# Editing a minibinder against nitrogen regulatory protein P-II

The binder covers a surface of nitrogen regulatory protein P-II, from the TACK group, where two helices meet a neighboring loop. The helices offer small nonpolar side chains bordered by charged ones, while the loop offers threonines and backbone groups available for hydrogen bonding.

Target sequence: MKKIEAIIQSGAKDAVVAAIKKIGVGGITVHQVQGQGSQDPPLVGQYFSRDMIICVVDDPKVDEILDAIANVACTGTKGDGKVFVTPVDDALDICTKKRGTTSI

Starting binder, a helical design of 87 residues: GRLLRAILEDEERRFRARALKVIRFMVERDFPVSVIRNWARGFMERYANEFAEKLRENGFGDYRRRREEFYRFAERYIEELYRRYLQ

The predicted pose of the binder on its target:
Amino acid sequence: MKKIEAIIQSGAKDAVVAAIKKIGVGGITVHQVQGQGSQDPPLVGQYFSRDMIICVVDDPKVDEILDAIANVACTGTKGDGKVFVTPVDDALDICTKKRGTTSI
Amino acid sequence: GRLLRAILEDEERRFRARALKVIRFMVERDFPVSVIRNWARGFMERYANEFAEKLRENGFGDYRRRREEFYRFAERYIEELYRRYLQ
Repeated sequence: MKKIEAIIQSGAKDAVVAAIKKIGVGGITVHQVQGQGSQDPPLVGQYFSRDMIICVVDDPKVDEILDAIANVACTGTKGDGKVFVTPVDDALDICTKKRGTTSI
Repeated sequence: GRLLRAILEDEERRFRARALKVIRFMVERDFPVSVIRNWARGFMERYANEFAEKLRENGFGDYRRRREEFYRFAERYIEELYRRYLQ
């Protein structure tokens, strides 16, 4: 299992969520963050509004999800964001008590 | 001059190519129209800001006015894409 954490421009949020849903994942978490990347334009020298998108997926889906995110989140402008992929050792569905890949 | 025209022509070409690629991708996969429109608005705003910054970095003092001119170009092209691909 992998956790996918995408930090993207807020204008791309709905497109990214839609692209991930079309692939099919158990759940998507979205929350607003603020940050400034090393390549942000000087004309906007304060923090930019960003969205964090989090989903946990089976290993075979990772490349498809990364490609989908890149297709709609890449504008060719500075500060398009980054996606991080980290291993997830285990998961628990709280009510069903299913573990691992059956719980996501 | 020649540098300014080269920058403008290059940025307009890049804007058209990226807008077309992403909007077609979303249309071909039946993304909601509201999602496509919101994406396009954000893209126009960000691209115009980066265009203005590039002009400022190259010493062009009227970069704010040229940002607004670029944004109007971007709006016209996005509207053309809407007419072509959205019903």

All structures and outcomes here are computed rather than measured, so read every effect on binding as a prediction. Each mutant is made from, and compared with, the best binder so far, called the baseline.

## Phe31Arg/Tyr63Gly

Q: How would Phe31Arg/Tyr63Gly change the binder's engagement with the target?

A: It weakens predicted engagement. The binder's loop residue Phe31 lies against target Ala15, Ala18, Ala19 and Lys22, while Tyr63, in binder helix 3, makes no lasting contact. The mutant cannot be placed reliably. Arginine may suit the alanine patch poorly, or glycine may destabilize helix 3.

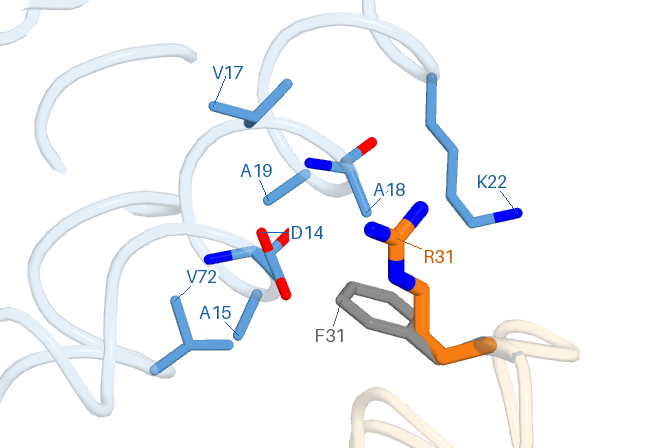
Phe31Arg overlaid on the baseline pose, with the old side chain gray, the new one orange, and target residues including Ala15, Ala18, Ala19 and Lys22 blue. Dashes in these pictures mark polar contacts in a single prediction; the text counts only contacts that most of the models share.

## Val35His

Q: Is Val35His harmful or helpful to the complex?

A: Harmful, by prediction. Val35, in binder helix 2, rests against target Asp14 and Ala15. Histidine yields no dependable pose, perhaps because its larger, polar ring cannot fit where valine sits.

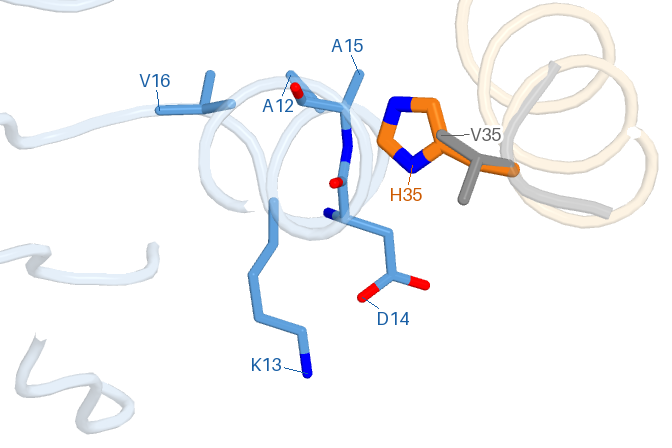
Val35His overlaid on the baseline pose, near target Asp14 and Ala15.

## Asn38Ser/Glu50Asp

Q: How does Asn38Ser/Glu50Asp rate as a modification to binding?

A: Beneficial, the prediction suggests, and this becomes the baseline. Both edits shorten side chains in helix 2. Ser38, like asparagine, only grazes target Gly11 and Asp14. Asp50 stays against target Thr77 but gives up glutamate's contact with target Lys78, including a hydrogen bond to its backbone. That lysine now forms a salt bridge with binder Glu57, while binder Arg46 loses its hydrogen bond to target Gln9. The new charge pairing may help, but neither edit can be credited alone.

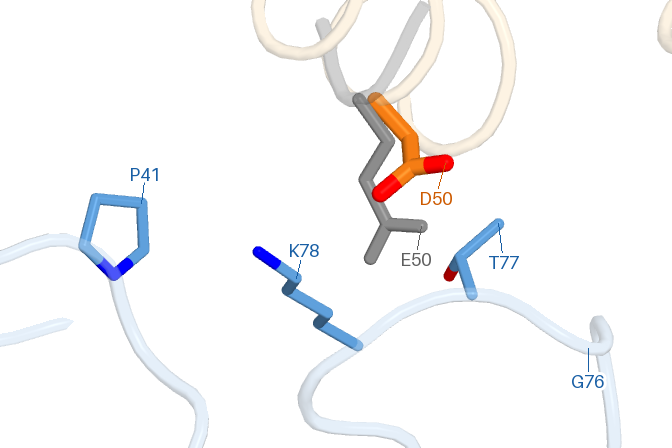
Glu50Asp beside target Thr77 and Lys78.

## Met26Lys

Q: Does Met26Lys improve complementarity at the interface?

A: No, predicted binding worsens greatly. Met26, in binder helix 1, only brushes target Ala15 and Val72, yet lysine leaves the binder without a reliable pose. The cost of putting a charge in nonpolar surroundings is a plausible reason.

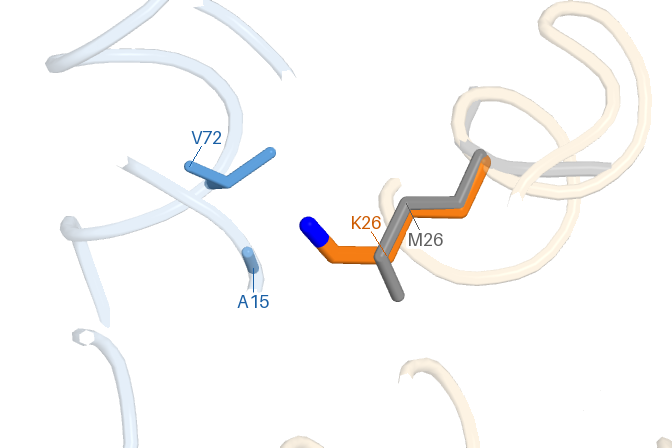
Met26Lys overlaid on the baseline pose, near target Ala15 and Val72.

## Phe25Tyr

Q: Does Phe25Tyr damage binding to the target?

A: It doesn't; predicted binding improves, and Tyr25 joins the baseline. Either ring, projecting from helix 1, lies against target Asn71 and Val72. The hydroxyl may suit a partly exposed site beside asparagine, though no new contact explains the gain.

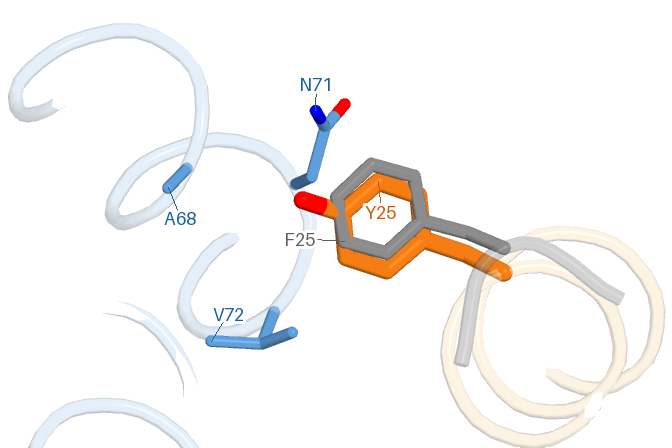
Phe25Tyr with target Ala68, Asn71 and Val72.

## Ser38Asp

Q: Is the Ser38Asp mutant a stronger binder?

A: No, it is predicted to be weaker. Where serine skims target Gly11 and Asp14, aspartate brings a negative charge close to that of Asp14, so repulsion is the likely cause. Binder Trp39 also loses its packing against target Ala15.

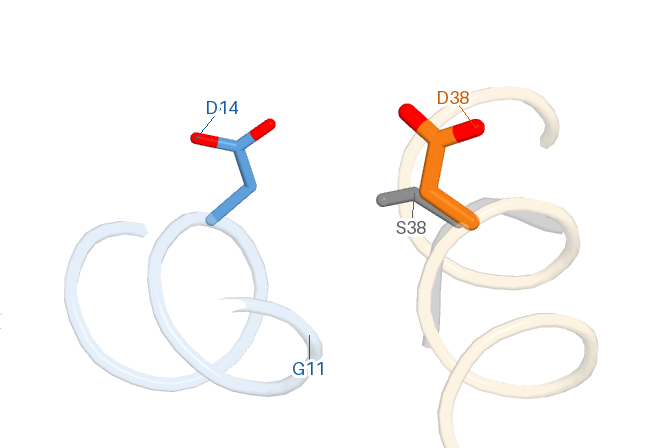
Ser38Asp beside target Gly11 and Asp14.

## Tyr25Gln/Asp50Asn

Q: How would Tyr25Gln/Asp50Asn change engagement with the target?

A: It sharply weakens modelled engagement. The binder loses the aromatic ring covering target Asn71 and Val72, along with the negative charge beside target Thr77, and no trustworthy pose emerges. Either loss could be responsible.

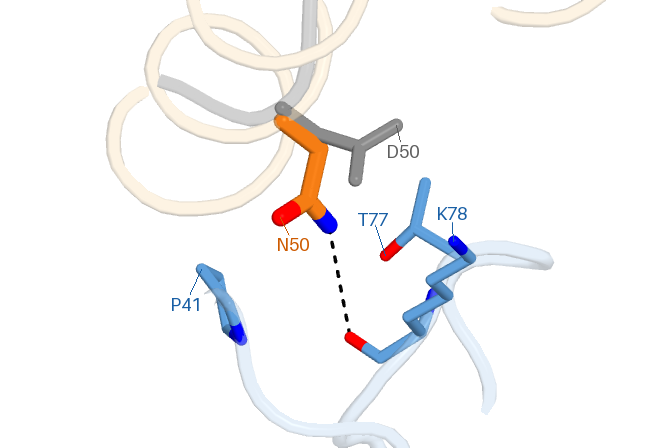
Asp50Asn with target Pro41, Thr77 and Lys78.

## Glu45Arg/Tyr47Trp

Q: Does Glu45Arg/Tyr47Trp harm or help the complex?

A: It is predicted to harm it. In binder helix 2, position 45 has no persistent target contact with either charge, and position 47 meets target Thr77 with either ring. The contacts do not explain the decline or show which edit causes it.

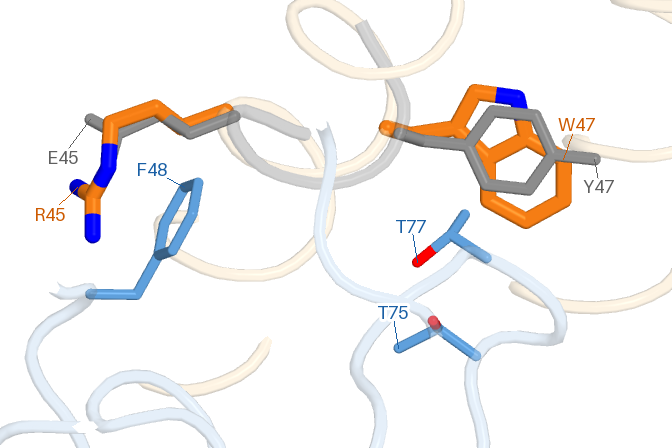
Glu45Arg/Tyr47Trp with target Phe48, Thr75 and Thr77.

## Arg67Asn

Q: How would you rate Arg67Asn as a modification to binding?

A: Most likely neutral, by prediction, so the baseline stays. Neither side chain at this helix 3 position holds a contact with the target, which probably explains the indifference.

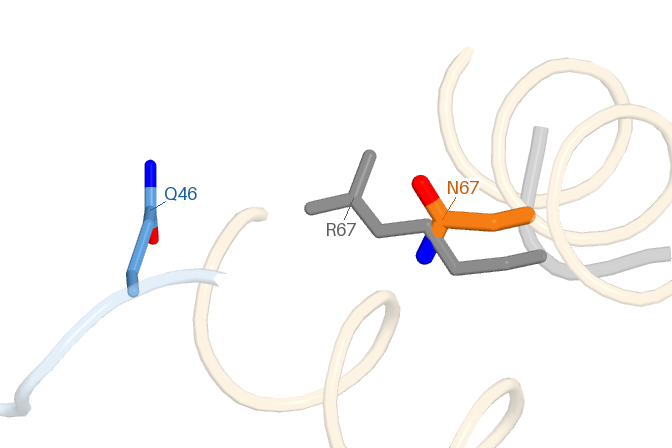
Arg67Asn with target Gln46.

## Arg56Tyr

Q: Does Arg56Tyr make the interface more complementary?

A: No, computed binding is essentially unchanged, and the edit is not kept. Arg56, in binder helix 2, has no stable target contact to lose, and tyrosine establishes none.

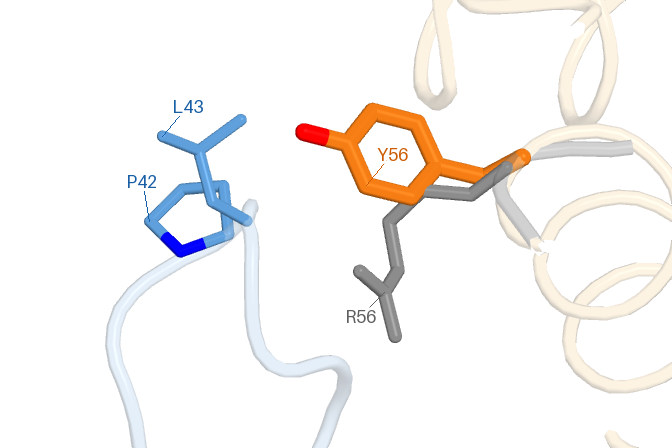
Arg56Tyr with target Pro42 and Leu43.

## Glu53Tyr

Q: Is binding damaged by Glu53Tyr?

A: It isn't; predicted binding is stable, and the baseline stays. Glu53, in binder helix 2, grazes target Pro42, whereas tyrosine settles against target Pro41. Meanwhile, the salt bridge from binder Glu57 to target Lys78 disappears. These changes may cancel, or both may matter little.

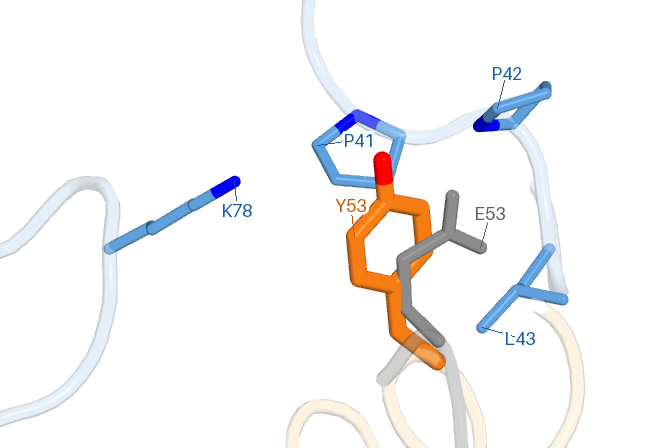
Glu53Tyr near target Pro41, Pro42 and Lys78.

## Glu57Arg/Arg64Val

Q: Is the Glu57Arg/Arg64Val mutant a stronger binder?

A: No, it is expected to bind about as well, and neither edit is kept. Reversing the charge at position 57 in helix 2 removes the salt bridge to target Lys78, while position 64 in helix 3 remains disengaged. Binder Phe31 gains contact with target Val72, and binder Ser38 a hydrogen bond to target Asp14. The salt bridge thus appears replaceable.

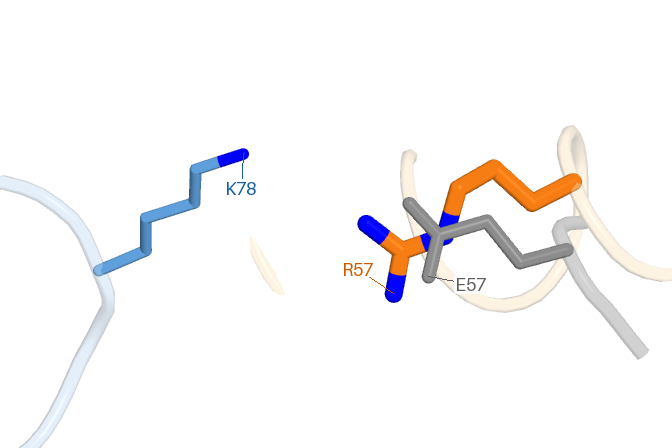
Glu57Arg with target Lys78.

## Arg46Ala

Q: How would Arg46Ala alter the binder's engagement?

A: It strengthens predicted engagement and is carried forward. Arg46, in binder helix 2, lies against target Gln9 and Phe48, whereas alanine only brushes target Gln9, Thr75 and Thr77. Binder Tyr47 now rests on target Thr75 and hydrogen-bonds to its backbone, while binder Arg18 loses its packing there. Binder Ser38 also gains a hydrogen bond to target Asp14. Removing a bulky side chain may let its neighbors seat better.

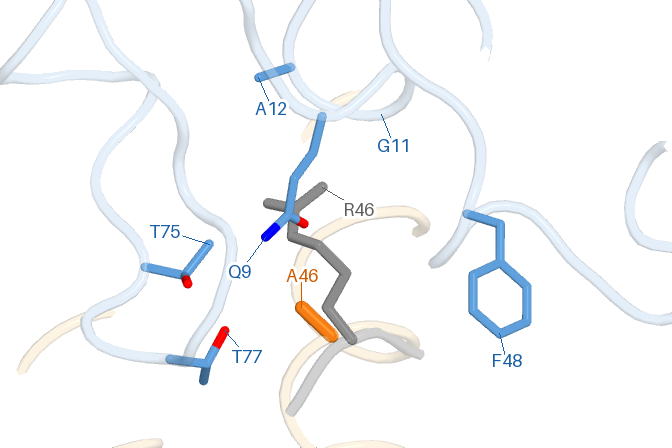
Arg46Ala with target Gln9, Phe48, Thr75 and Thr77.

## Phe31Ile/Ser38His

Q: Is Phe31Ile/Ser38His harmful or helpful to the complex?

A: Harmful, as modelled. Ile31 reaches target Ala18 and Lys22 but no longer covers Ala15 and Ala19. His38 replaces serine's hydrogen bond to target Asp14 with glancing contacts. Binder Ala46 gains packing on target Thr75, but binder Met26, Arg29 and Asn49 lose their respective contacts with target Val72, Lys22 and Tyr47. Both reduced coverage and the missing bond may contribute.

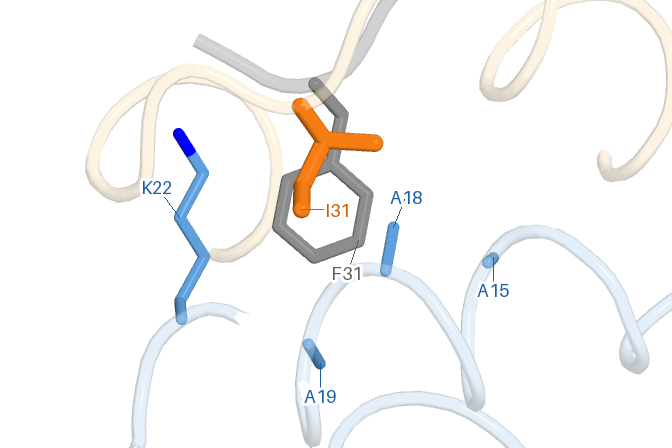
Phe31Ile with target Ala15, Ala18, Ala19 and Lys22.

## Arg18Leu

Q: How does Arg18Leu rate as a modification to binding?

A: Very harmful, the prediction suggests. Arg18, in binder helix 1, lies along target Cys74 and hydrogen-bonds to its backbone. Leucine's side chain cannot donate that bond and scarcely reaches target Thr75 and Gly76. Binder Tyr47 also loses its hold on target Thr75, and binder Ser38 its bond to target Asp14, so arginine may help position the wider interface.

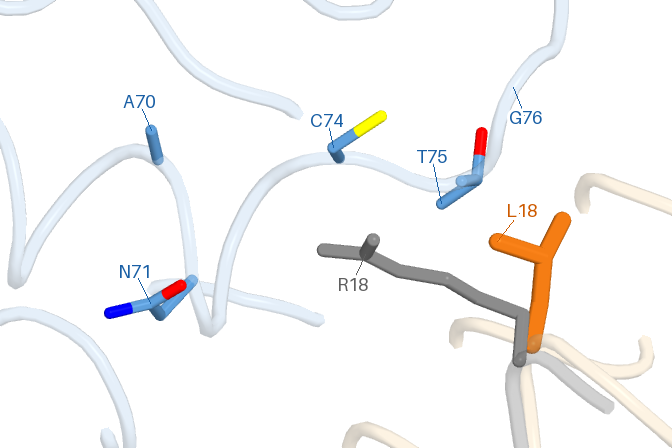
Arg18Leu near target Cys74, Thr75 and Gly76.

## Tyr47Trp

Q: Does Tyr47Trp alone improve complementarity?

A: No, predicted binding becomes much worse. Tryptophan still covers target Thr75 and Thr77 but lacks tyrosine's hydrogen bond to the Thr75 backbone. Binder Arg14 loses its bond to the backbone of target Gly76, and binder Asn49 its contact with the target's own Tyr47. Glu45Arg/Tyr47Trp also falls behind on a baseline without the Thr75 bond, so the larger ring may itself fit poorly.

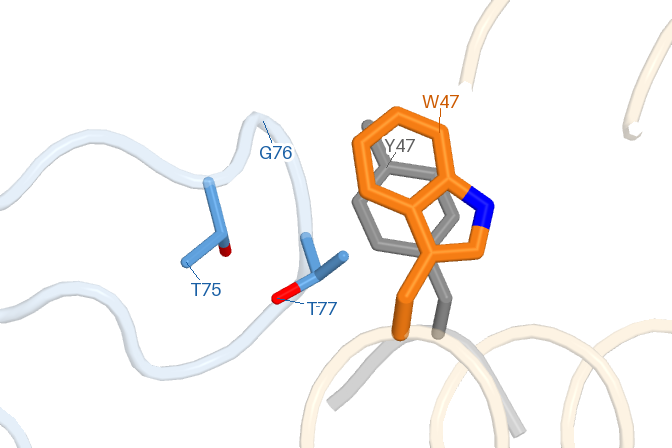
Tyr47Trp beside target Thr75, Gly76 and Thr77.

## Arg18Leu/Ala46Leu

Q: Does Arg18Leu/Ala46Leu damage binding?

A: It does; computed binding suffers badly. Leu18 meets target Thr75 but forfeits the bond to the Cys74 backbone. Leu46 makes fuller contact than alanine, against target Gln9, Phe48 and Thr75. Binder Tyr47 again releases target Thr75, and binder Asn49 leaves target Tyr47. Arg18Leu is very costly alone, so this shows only that Leu46 does not rescue it.

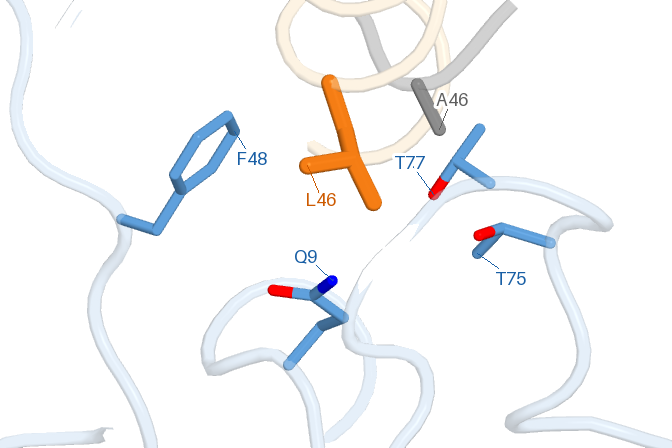
Ala46Leu with target Gln9, Phe48, Thr75 and Thr77.

## Arg18Trp/Arg29Asp

Q: Is the Arg18Trp/Arg29Asp mutant a stronger binder?

A: No, it is predicted to be far weaker. Trp18 preserves the packing and hydrogen bond at target Cys74 and adds contact with Thr75. Position 29, also in helix 1, still bonds through its own backbone to target Lys22, and binder Phe31 gains contact with target Val72. These contacts leave the drop unexplained, though the loss of positive charge at either site might matter.

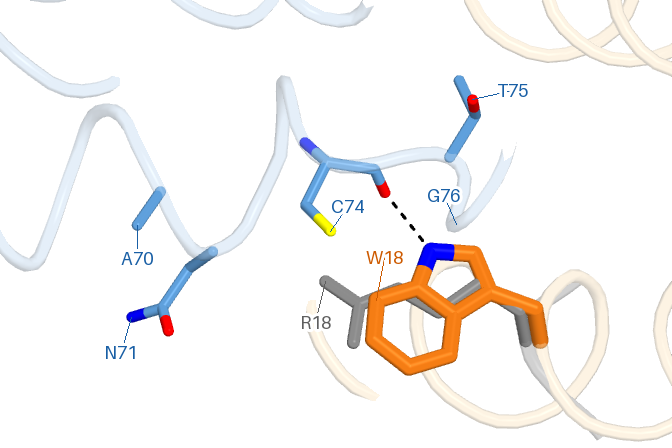
Arg18Trp near target Asn71, Cys74 and Thr75.

## Phe31Asp

Q: How would Phe31Asp change engagement with the target?

A: It greatly weakens predicted engagement. Aspartate forms a salt bridge with target Lys22 but abandons the ring's coverage of target Ala15, Ala18 and Ala19. Binder Arg29 now sits near the like charge of that lysine, binder Met26 leaves target Val72, and binder Ser38 loses its bond to target Asp14. New contacts from binder Ala46 to target Thr75 and binder Arg56 to target Leu43 do not compensate. As the arginine and isoleucine mutants also suggest, this patch seems to prefer a broad nonpolar ring.

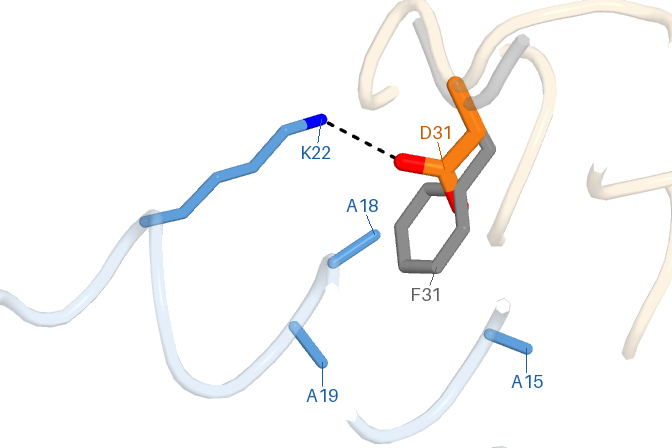
Phe31Asp with target Ala15, Ala18, Ala19 and Lys22.

## Phe25Tyr/Asn38Ser/Arg46Ala/Glu50Asp

The best design overall carries these four edits and is predicted to bind far better than the start, with a confidently modelled interface.

Final sequence: GRLLRAILEDEERRFRARALKVIRYMVERDFPVSVIRSWARGFMEAYANDFAEKLRENGFGDYRRRREEFYRFAERYIEELYRRYLQ

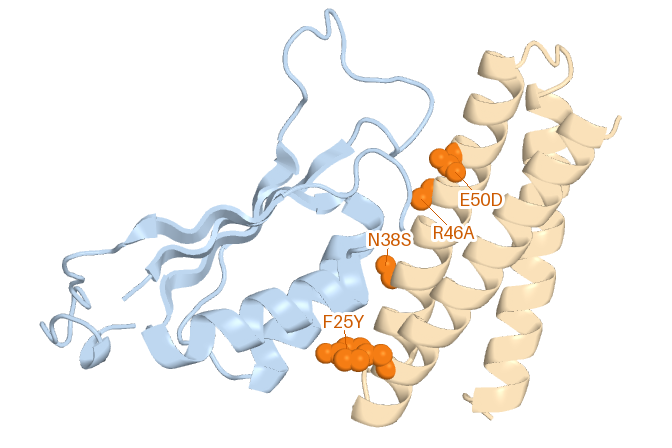
The final complex, with the target pale blue, the binder pale orange, and side chains that differ from the start as orange spheres.

## What this target wants from a binder

Over the target's helices, the predictions favor largely nonpolar coverage: binder Phe31 across the alanine patch, compact Val35 against target Asp14 and Ala15, and binder Tyr25, Met26 and Trp39 around target Val72. Beside target Asp14, they favor a small, neutral hydrogen-bond donor such as binder Ser38.

Along the target loop from Cys74 to Thr77, they favor hydrogen bonds to the backbone, supplied by binder Arg14, Arg18 and Tyr47, with a small side chain at binder position 46. Binder Asp50 lies against target Thr77, although its contribution is never isolated.

The predictions argue against lysine at binder position 26, charge at 31, a bulky polar ring at 35, an acid at 38, leucine at 18 and tryptophan at 47. The edits tried at binder positions 53, 56, 57, 64 and 67 matter little. Overall, they favor preserving the nonpolar fit and the bonds to the loop over adding a salt bridge or more bulk.